# Side-chain swaps in a minibinder against a DUF192 protein

The target is a DUF192 domain-containing protein from Comamonadaceae.

Target sequence: MPALKVQLAQRFTERAFGLIFRPPPASGEALAFDRCAAVHTCFMRYAIDVVFVDAQQQVLRISAGLAPWRMAWCRGAQRVLELRSGEAARLGLAPGQRLQLC

Starting minibinder: MNLKELAGILMFINAVMAAFEQESNLPKSEQNRIMKKYLKKFIKAIREKDNGEISRKEYDKKTMAIATKFNKEMEKAMEEHAAEEAANQ

In silico complex, binder last:
């Protein structure tokens, strides 16, 4: 079961901007957004991997290498994870897997 | 006017508004007032780029500054509203 160290975006600024003013997450790390089924990369300066999970942390969809100024969504997602581009492939993430989020 | 740029800006504004709605009881009239103020600024920047008045580099810098100010003004309004609610309890 793949494991990710997550930082939960709780404060308004964190949720509104995501990674816009930040470096990419480190390997094995993700920025997480609860109660979220959509993501945008407006104003981003790098691509990211986006992983959509359900309430049981099962992967529903992966938008790998999502370029700046793009949008992705997943009907039914309960959490969005933003990872460094290429990380989903490195971890072998795929729809149907259950993730360990710490 | 470049419709792709406008669509991207509207997508960003919607994301910010959705995040504020989840995090505060700020009245929608106040949220809409701030949103309209900054939407006008974004539209002006798009038109300036489309008309050749500013370069792509200048446009990127300008829209980033507008986005930052939009977020700061929304955050300030949320904080002021929360303080008003606390004072009324």
């Amino acid at each position: 079961m793949p494991a990710l160290k997550v930082q939960l975006a709780q404060r308004f600024t964190e949720r509104a901007f995501g990674l816009i003013f930040r470096p990419p997450p480190a390997s094995g790390e993700a920025l997480a957004f609860d109660r979220c089924a959509a993501v945008h990369t407006c104003f981003m300066r790098y691509a990211i991997d986006v992983v959509f999970v359900d309430a049981q942390q099962q992967v529903l969809r992966i938008s790998a290498g999502l370029a700046p100024w793009r949008m992705a969504w997943c009907r039914g997602a309960q959490r969005v994870l933003e990872l460094r581009s290429g990380e989903a492939a490195r971890l072998g993430l795929a729809p149907g897997q259950r993730l360990q989020l710490c | 006017m470049n419709l792709k740029e406008l669509a991207g800006i509207l997508m960003f504004i919607n994301a910010v508004m959705a995040a504020f709605e989840q995090e505060s009881n700020l009245p929608k009239s106040e949220q809409n007032r701030i949103m309209k103020k900054y939407l006008k600024k974004f539209i002006k920047a798009i038109r300036e780029k489309d008309n050749g008045e500013i370069s792509r580099k200048e446009y990127d810098k300008k829209t980033m500054a507008i986005a930052t100010k939009f977020n700061k003004e929304m955050e300030k309004a949320m904080e002021e509203h929360a303080a008003e609610e606390a004072a009324n309890q």

All structures and binding outcomes here are a computer model's predictions, not measurements.

## Around target W69, H40 and F43

The first variant is I9L+A15M, both in the binder's first helix, where I9 rests against target W69 and A15 against target H40. With these swaps, the binder is predicted to hold the target less firmly than the starting design does. The model cannot place it reliably, so there are no new contacts to inspect, and either swap could be responsible.

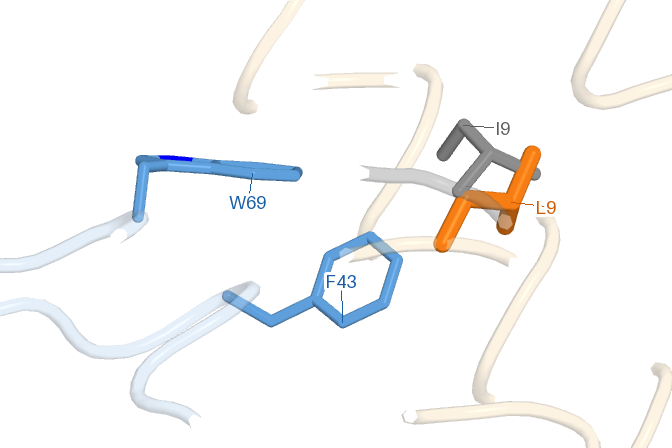
I9L beside target F43 and W69, with the old side chain in gray, the new one in orange and target residues in blue. Each close-up shows one of several predicted models, with close polar atoms joined by dashes; the text follows the consensus of the predictions, so the two can differ.

A15E+M78L changes the alanine next to target H40 and a third-helix methionine that touches target F12. The pair is expected to lower affinity, and no trustworthy bound structure emerges. One possible cost is that glutamate must shed water to sit where a methyl group sat, though its effect cannot be separated from that of M78L.

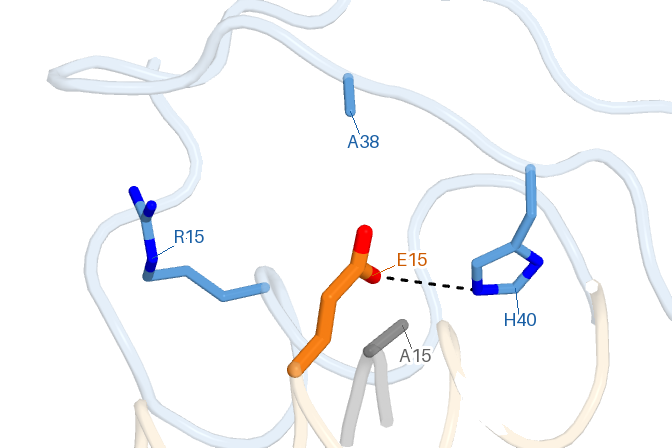
A15E with target R15, A38 and H40.

F12D+F20H replaces two rings on the first helix. Binder F12 lies among target F17, H40, C42 and F43, while binder F20 meets the target's own F12. Predicted binding trails that of the starting design, still the best so far, and the binder's position becomes uncertain. Putting a charged aspartate into a largely nonpolar cluster is a likely penalty, and the more polar histidine may add to it.

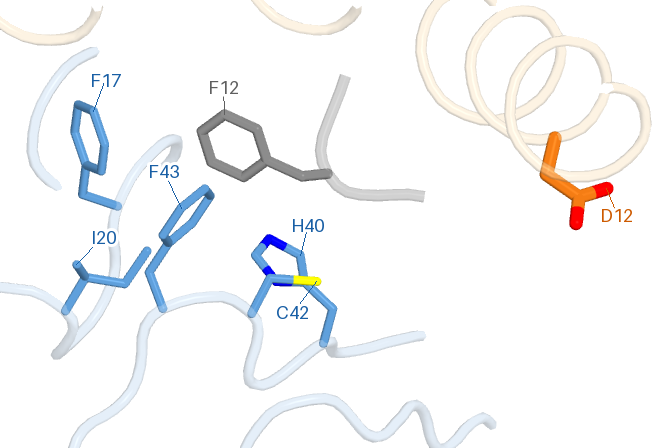
F12D, laid onto the earlier design's pose, among target F17, I20, H40, C42 and F43.

In G8S+A67V, binder G8 starts out only grazing target C42 and W69, and binder A67 sits against target F43. With both swaps, the modelled binder holds the target about as firmly, so the starting design stays. S8 now touches target W69, and V67 reaches target F17, F21 and F43. Elsewhere, binder N71 gains target F21, and binder E75 trades its hydrogen bond to target T13 for simple packing. The gains and losses may cancel.

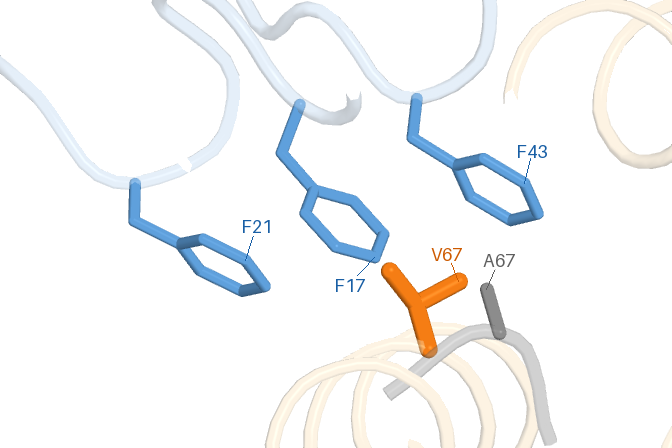
A67V facing target F17, F21 and F43.

F12L changes only the binder ring that sits among target F17, H40, C42 and F43. This swap is expected to lower affinity, and it leaves no dependable model of the complex. Leucine is also hydrophobic, so being nonpolar appears insufficient here. The site probably favors the broad, flat face of phenylalanine, which can fit against the surrounding target rings.

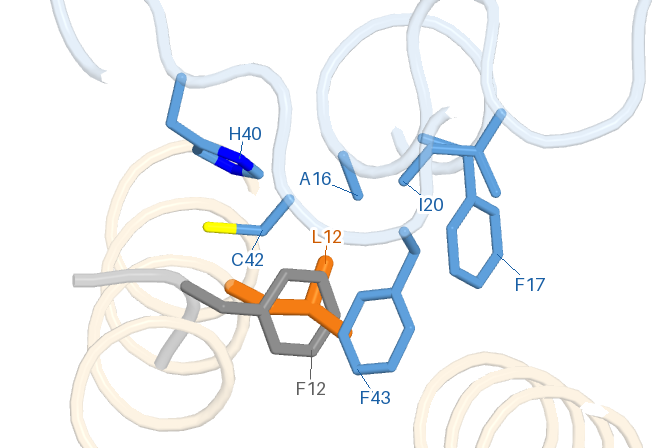
F12L among target A16, F17, I20, H40, C42 and F43.

F12I+T63W replaces the same binder ring along with T63, a third-helix neighbor of target F43. Computed binding falls behind that of the starting design, and the new contacts cannot be read with confidence. Whatever the tryptophan does, adding a ring on another helix does not preserve predicted binding in this combination.

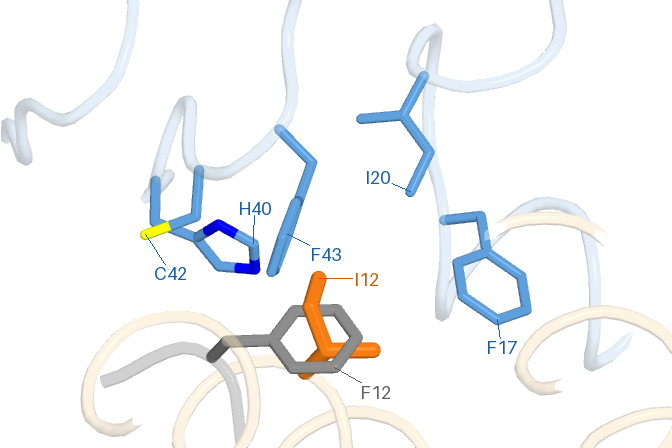
F12I, from the paired variant, with target F17, I20, H40, C42 and F43.

Next comes F12I alone, which removes the ring from that cluster and leaves binder T63 against target F43. The binder is predicted to hold the target less firmly, again without a settled position. The isoleucine swap is therefore enough to cause a loss. Together with F12L, it suggests that a smaller, branched side chain cannot fill the space as the ring does.

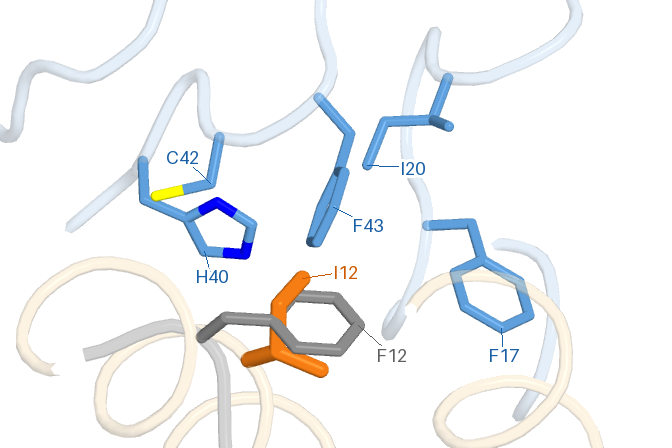
F12I as a single swap, with target F17, I20, H40, C42 and F43.

F42M+E75H alters binder F42, which reaches from the second helix to target F43, and binder E75, which hydrogen-bonds to target T13. The swaps are expected to weaken affinity. The model finds no convincing placement, so the cause is open: it could be the removal of a ring-to-ring contact, of a carboxylate that accepts a hydrogen bond, or both.

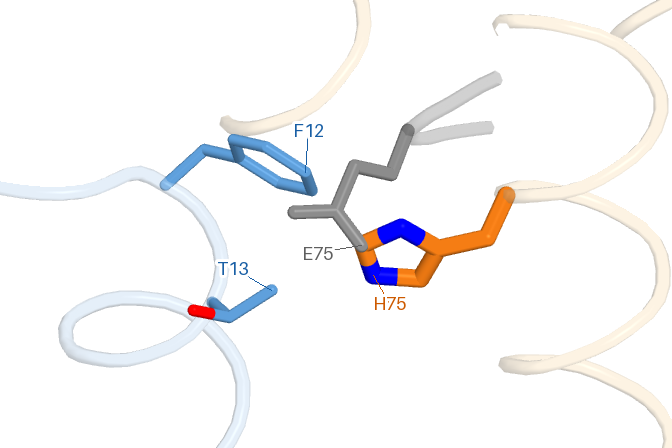
E75H near target F12 and T13.

G8R puts a long, positively charged side chain where binder glycine only brushes target C42 and W69. Predicted binding far surpasses that of the starting design, and this variant becomes the best design so far. R8 lies against target W69, while binder F42 loses touch with target F43. A plausible reason for the gain is a cation–π interaction, in which arginine's flat, charged tip is drawn to the electron-rich face of tryptophan. Serine, which also reaches W69, cannot offer that.

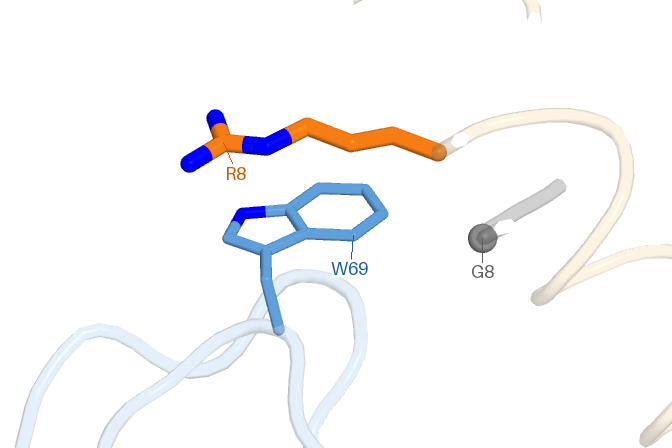
G8R beside target W69.

## The third helix and target R11, T13 and F21

M64L+N71V is made on the design carrying R8. Binder M64 touches target I20, F21 and F43, and binder N71 touches target F17. With these swaps, the binder is predicted to hold the target far more firmly, and both are carried forward. L64 keeps target F21 and F43, V71 nestles among target F12, T13, A16 and F17, and binder V16 now meets target F12. Valine probably suits this mostly nonpolar patch better than asparagine's polar amide, but neither swap is tested alone, so the credit belongs to the pair.

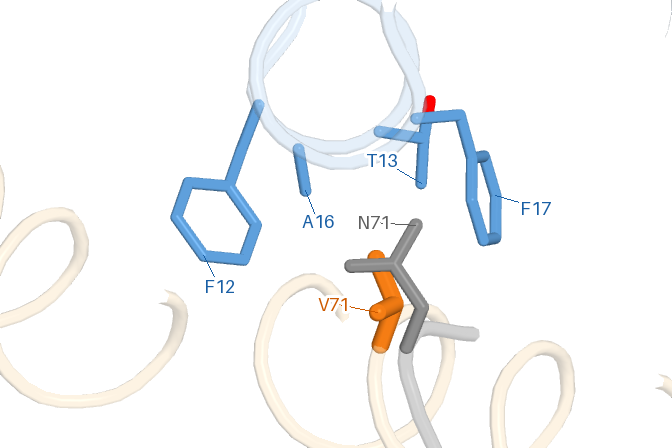
N71V with target F12, T13, A16 and F17.

R8M+E75M exchanges two charged binder residues. R8 lies on target W69, while E75 forms a salt bridge with target R11, touches F12 and T13, and hydrogen-bonds to the side chain and backbone of T13. The pair is expected to lower affinity and is not kept.

M8 contacts target C42, W69 and R70, and M75 retains the packing but none of the polar bonds. Contacts also shift along the first helix, where binder M11 leaves target C42 and W69 for H40. Methionine seems to cover surface without replacing the electrostatic attraction at one or both sites.

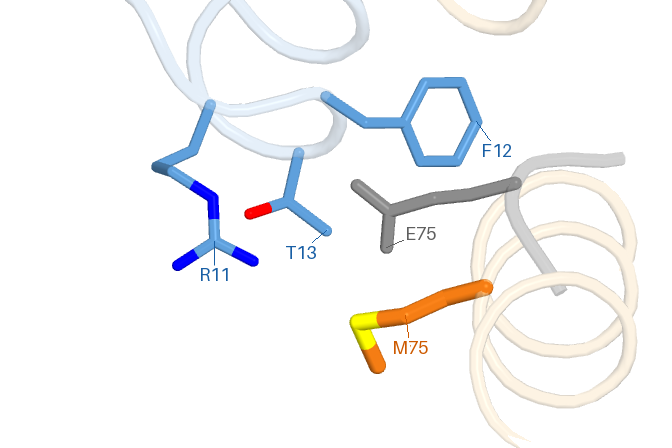
E75M with target R11, F12 and T13.

L64Y changes just the binder leucine lying against target F21 and F43. Modelled binding trails far behind that of the best design so far. Y64 touches only target F21, and binder E75 loses both hydrogen bonds to target T13. Tyrosine may be too bulky and rigid for this spot, disturbing how the third helix sits. An aromatic patch on the target does not always call for another ring.

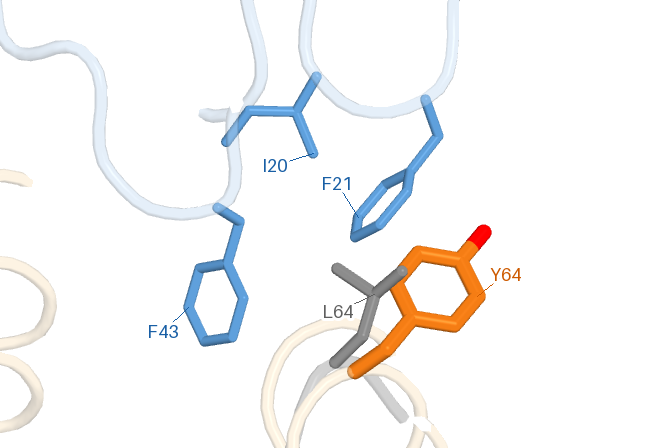
L64Y next to target I20, F21 and F43.

A15D+E75I replaces the binder alanine on target H40 and the glutamate that engages target R11, F12 and T13. These swaps are expected to lower affinity sharply, and the bound arrangement is too uncertain to interpret. Isoleucine cannot form the salt bridge, and aspartate may be costly to bury. Both ideas agree with earlier variants, although those also carry second swaps.

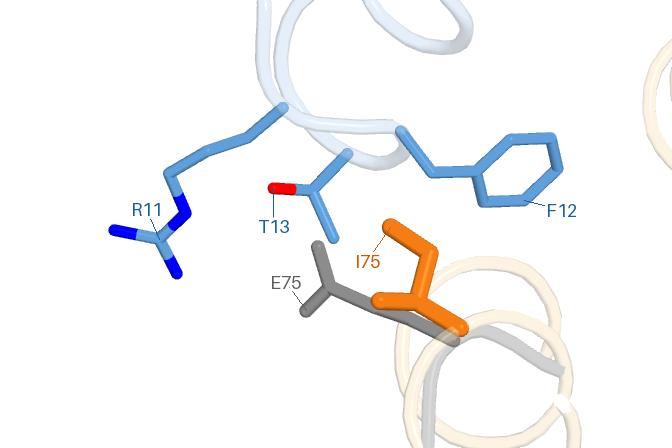
E75I, laid onto the earlier design's pose, with target R11, F12 and T13.

R8L+L64V changes binder R8, on target W69, and binder L64, on target F21 and F43. With this pair, the binder is predicted to hold the target far less firmly. Both new side chains touch the same partners as before, so the contacts do not explain the drop. Leucine's lack of charge or valine's shorter reach might matter.

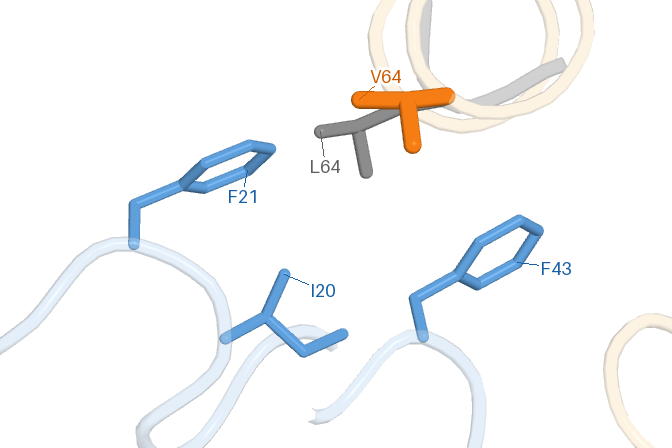
L64V next to target I20, F21 and F43.

## The first helix and target F12, R15 and R35

A19L+F20V is made on the design carrying R8, L64 and V71. Binder A19 scarcely reaches target F12, while binder F20 rests against it. Predicted binding surpasses that of the best design so far, and both swaps are kept.

L19 spreads across target F12, R15 and A16, and V20 still touches target F12. Binder M74 joins that ring as V16 leaves it. Binder Q22 gains a hydrogen bond to the backbone of target R35, while binder E75 loses those to target T13. Moving bulk from position 20 to 19 probably improves the fit, though the two contributions cannot be separated.

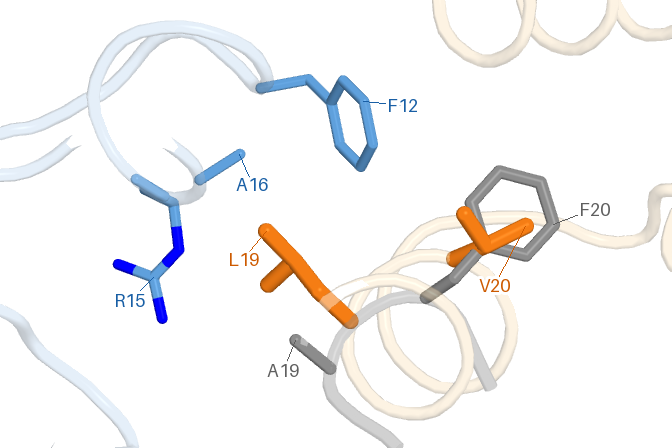
A19L+F20V with target F12, R15 and A16.

A15H+M78I revisits binder A15, against target H40, and binder M78, against target F12. The swaps are expected to leave affinity about the same and are not carried forward. H15 touches target A16 and H40, and hydrogen-bonds to H40 and the backbone of R15 and A16. I78 keeps target F12. Position 15 can evidently hold more than alanine, but the new bonds may only repay the cost of taking polar groups out of water.

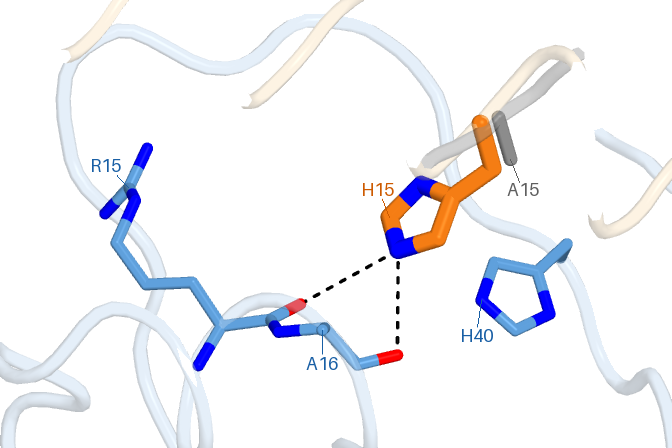
A15H with target R15, A16 and H40.

Q22K replaces the binder glutamine that hydrogen-bonds to the backbone of target R35. Computed binding resembles that of the best design so far, so Q22 stays. K22 keeps the hydrogen bond and leans on target R35, but it also brings a positive charge close to target R15. The added packing and the repulsion may offset each other.

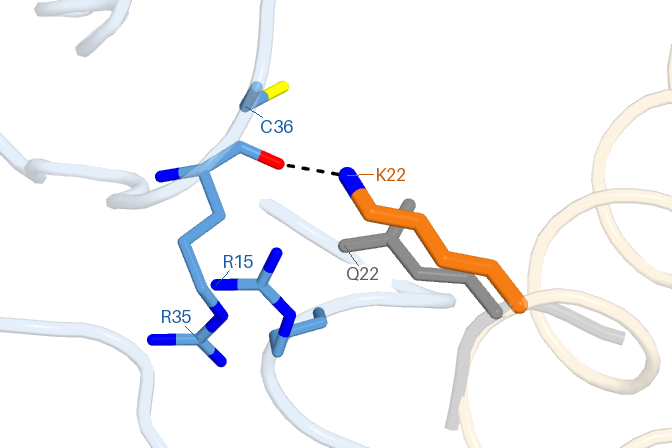
Q22K near target R15, R35 and C36.

## The whole interface

The best design overall carries G8R+A19L+F20V+M64L+N71V. It is predicted to bind far better than the starting design, and its interface is modelled with confidence.

Final sequence: MNLKELARILMFINAVMALVEQESNLPKSEQNRIMKKYLKKFIKAIREKDNGEISRKEYDKKTLAIATKFVKEMEKAMEEHAAEEAANQ

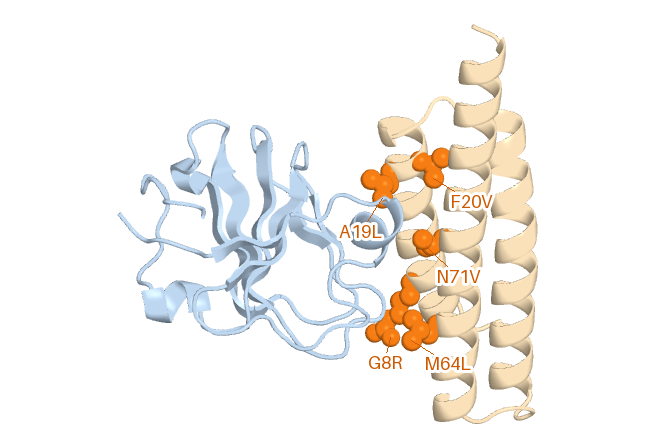
The final complex, with the target in pale blue, the binder in pale orange and side chains that differ from the start as orange spheres.

The predictions favor a binder whose first and third helices cover the target's aromatic residues with closely fitted side chains. The clearest evidence, from single swaps, supports arginine at binder position 8 against target W69 and phenylalanine at position 12 against target H40, C42 and F43. Paired swaps support leucine at 64 on target F21 and F43, along with leucine at 19 and valines at 20 and 71 around target F12.

Glutamate at binder position 75, which pairs with target R11, appears worth keeping, although it is never changed alone. Position 15 accepts alanine or, in the pairing tried, histidine, and position 22 accepts glutamine or lysine.

The predictions disfavor leucine or isoleucine at binder position 12 and tyrosine at 64. Less certainly, they also argue against acidic residues at 12 or 15, valine at 64, and trading the charge at 8 or 75 for a plain hydrophobic side chain.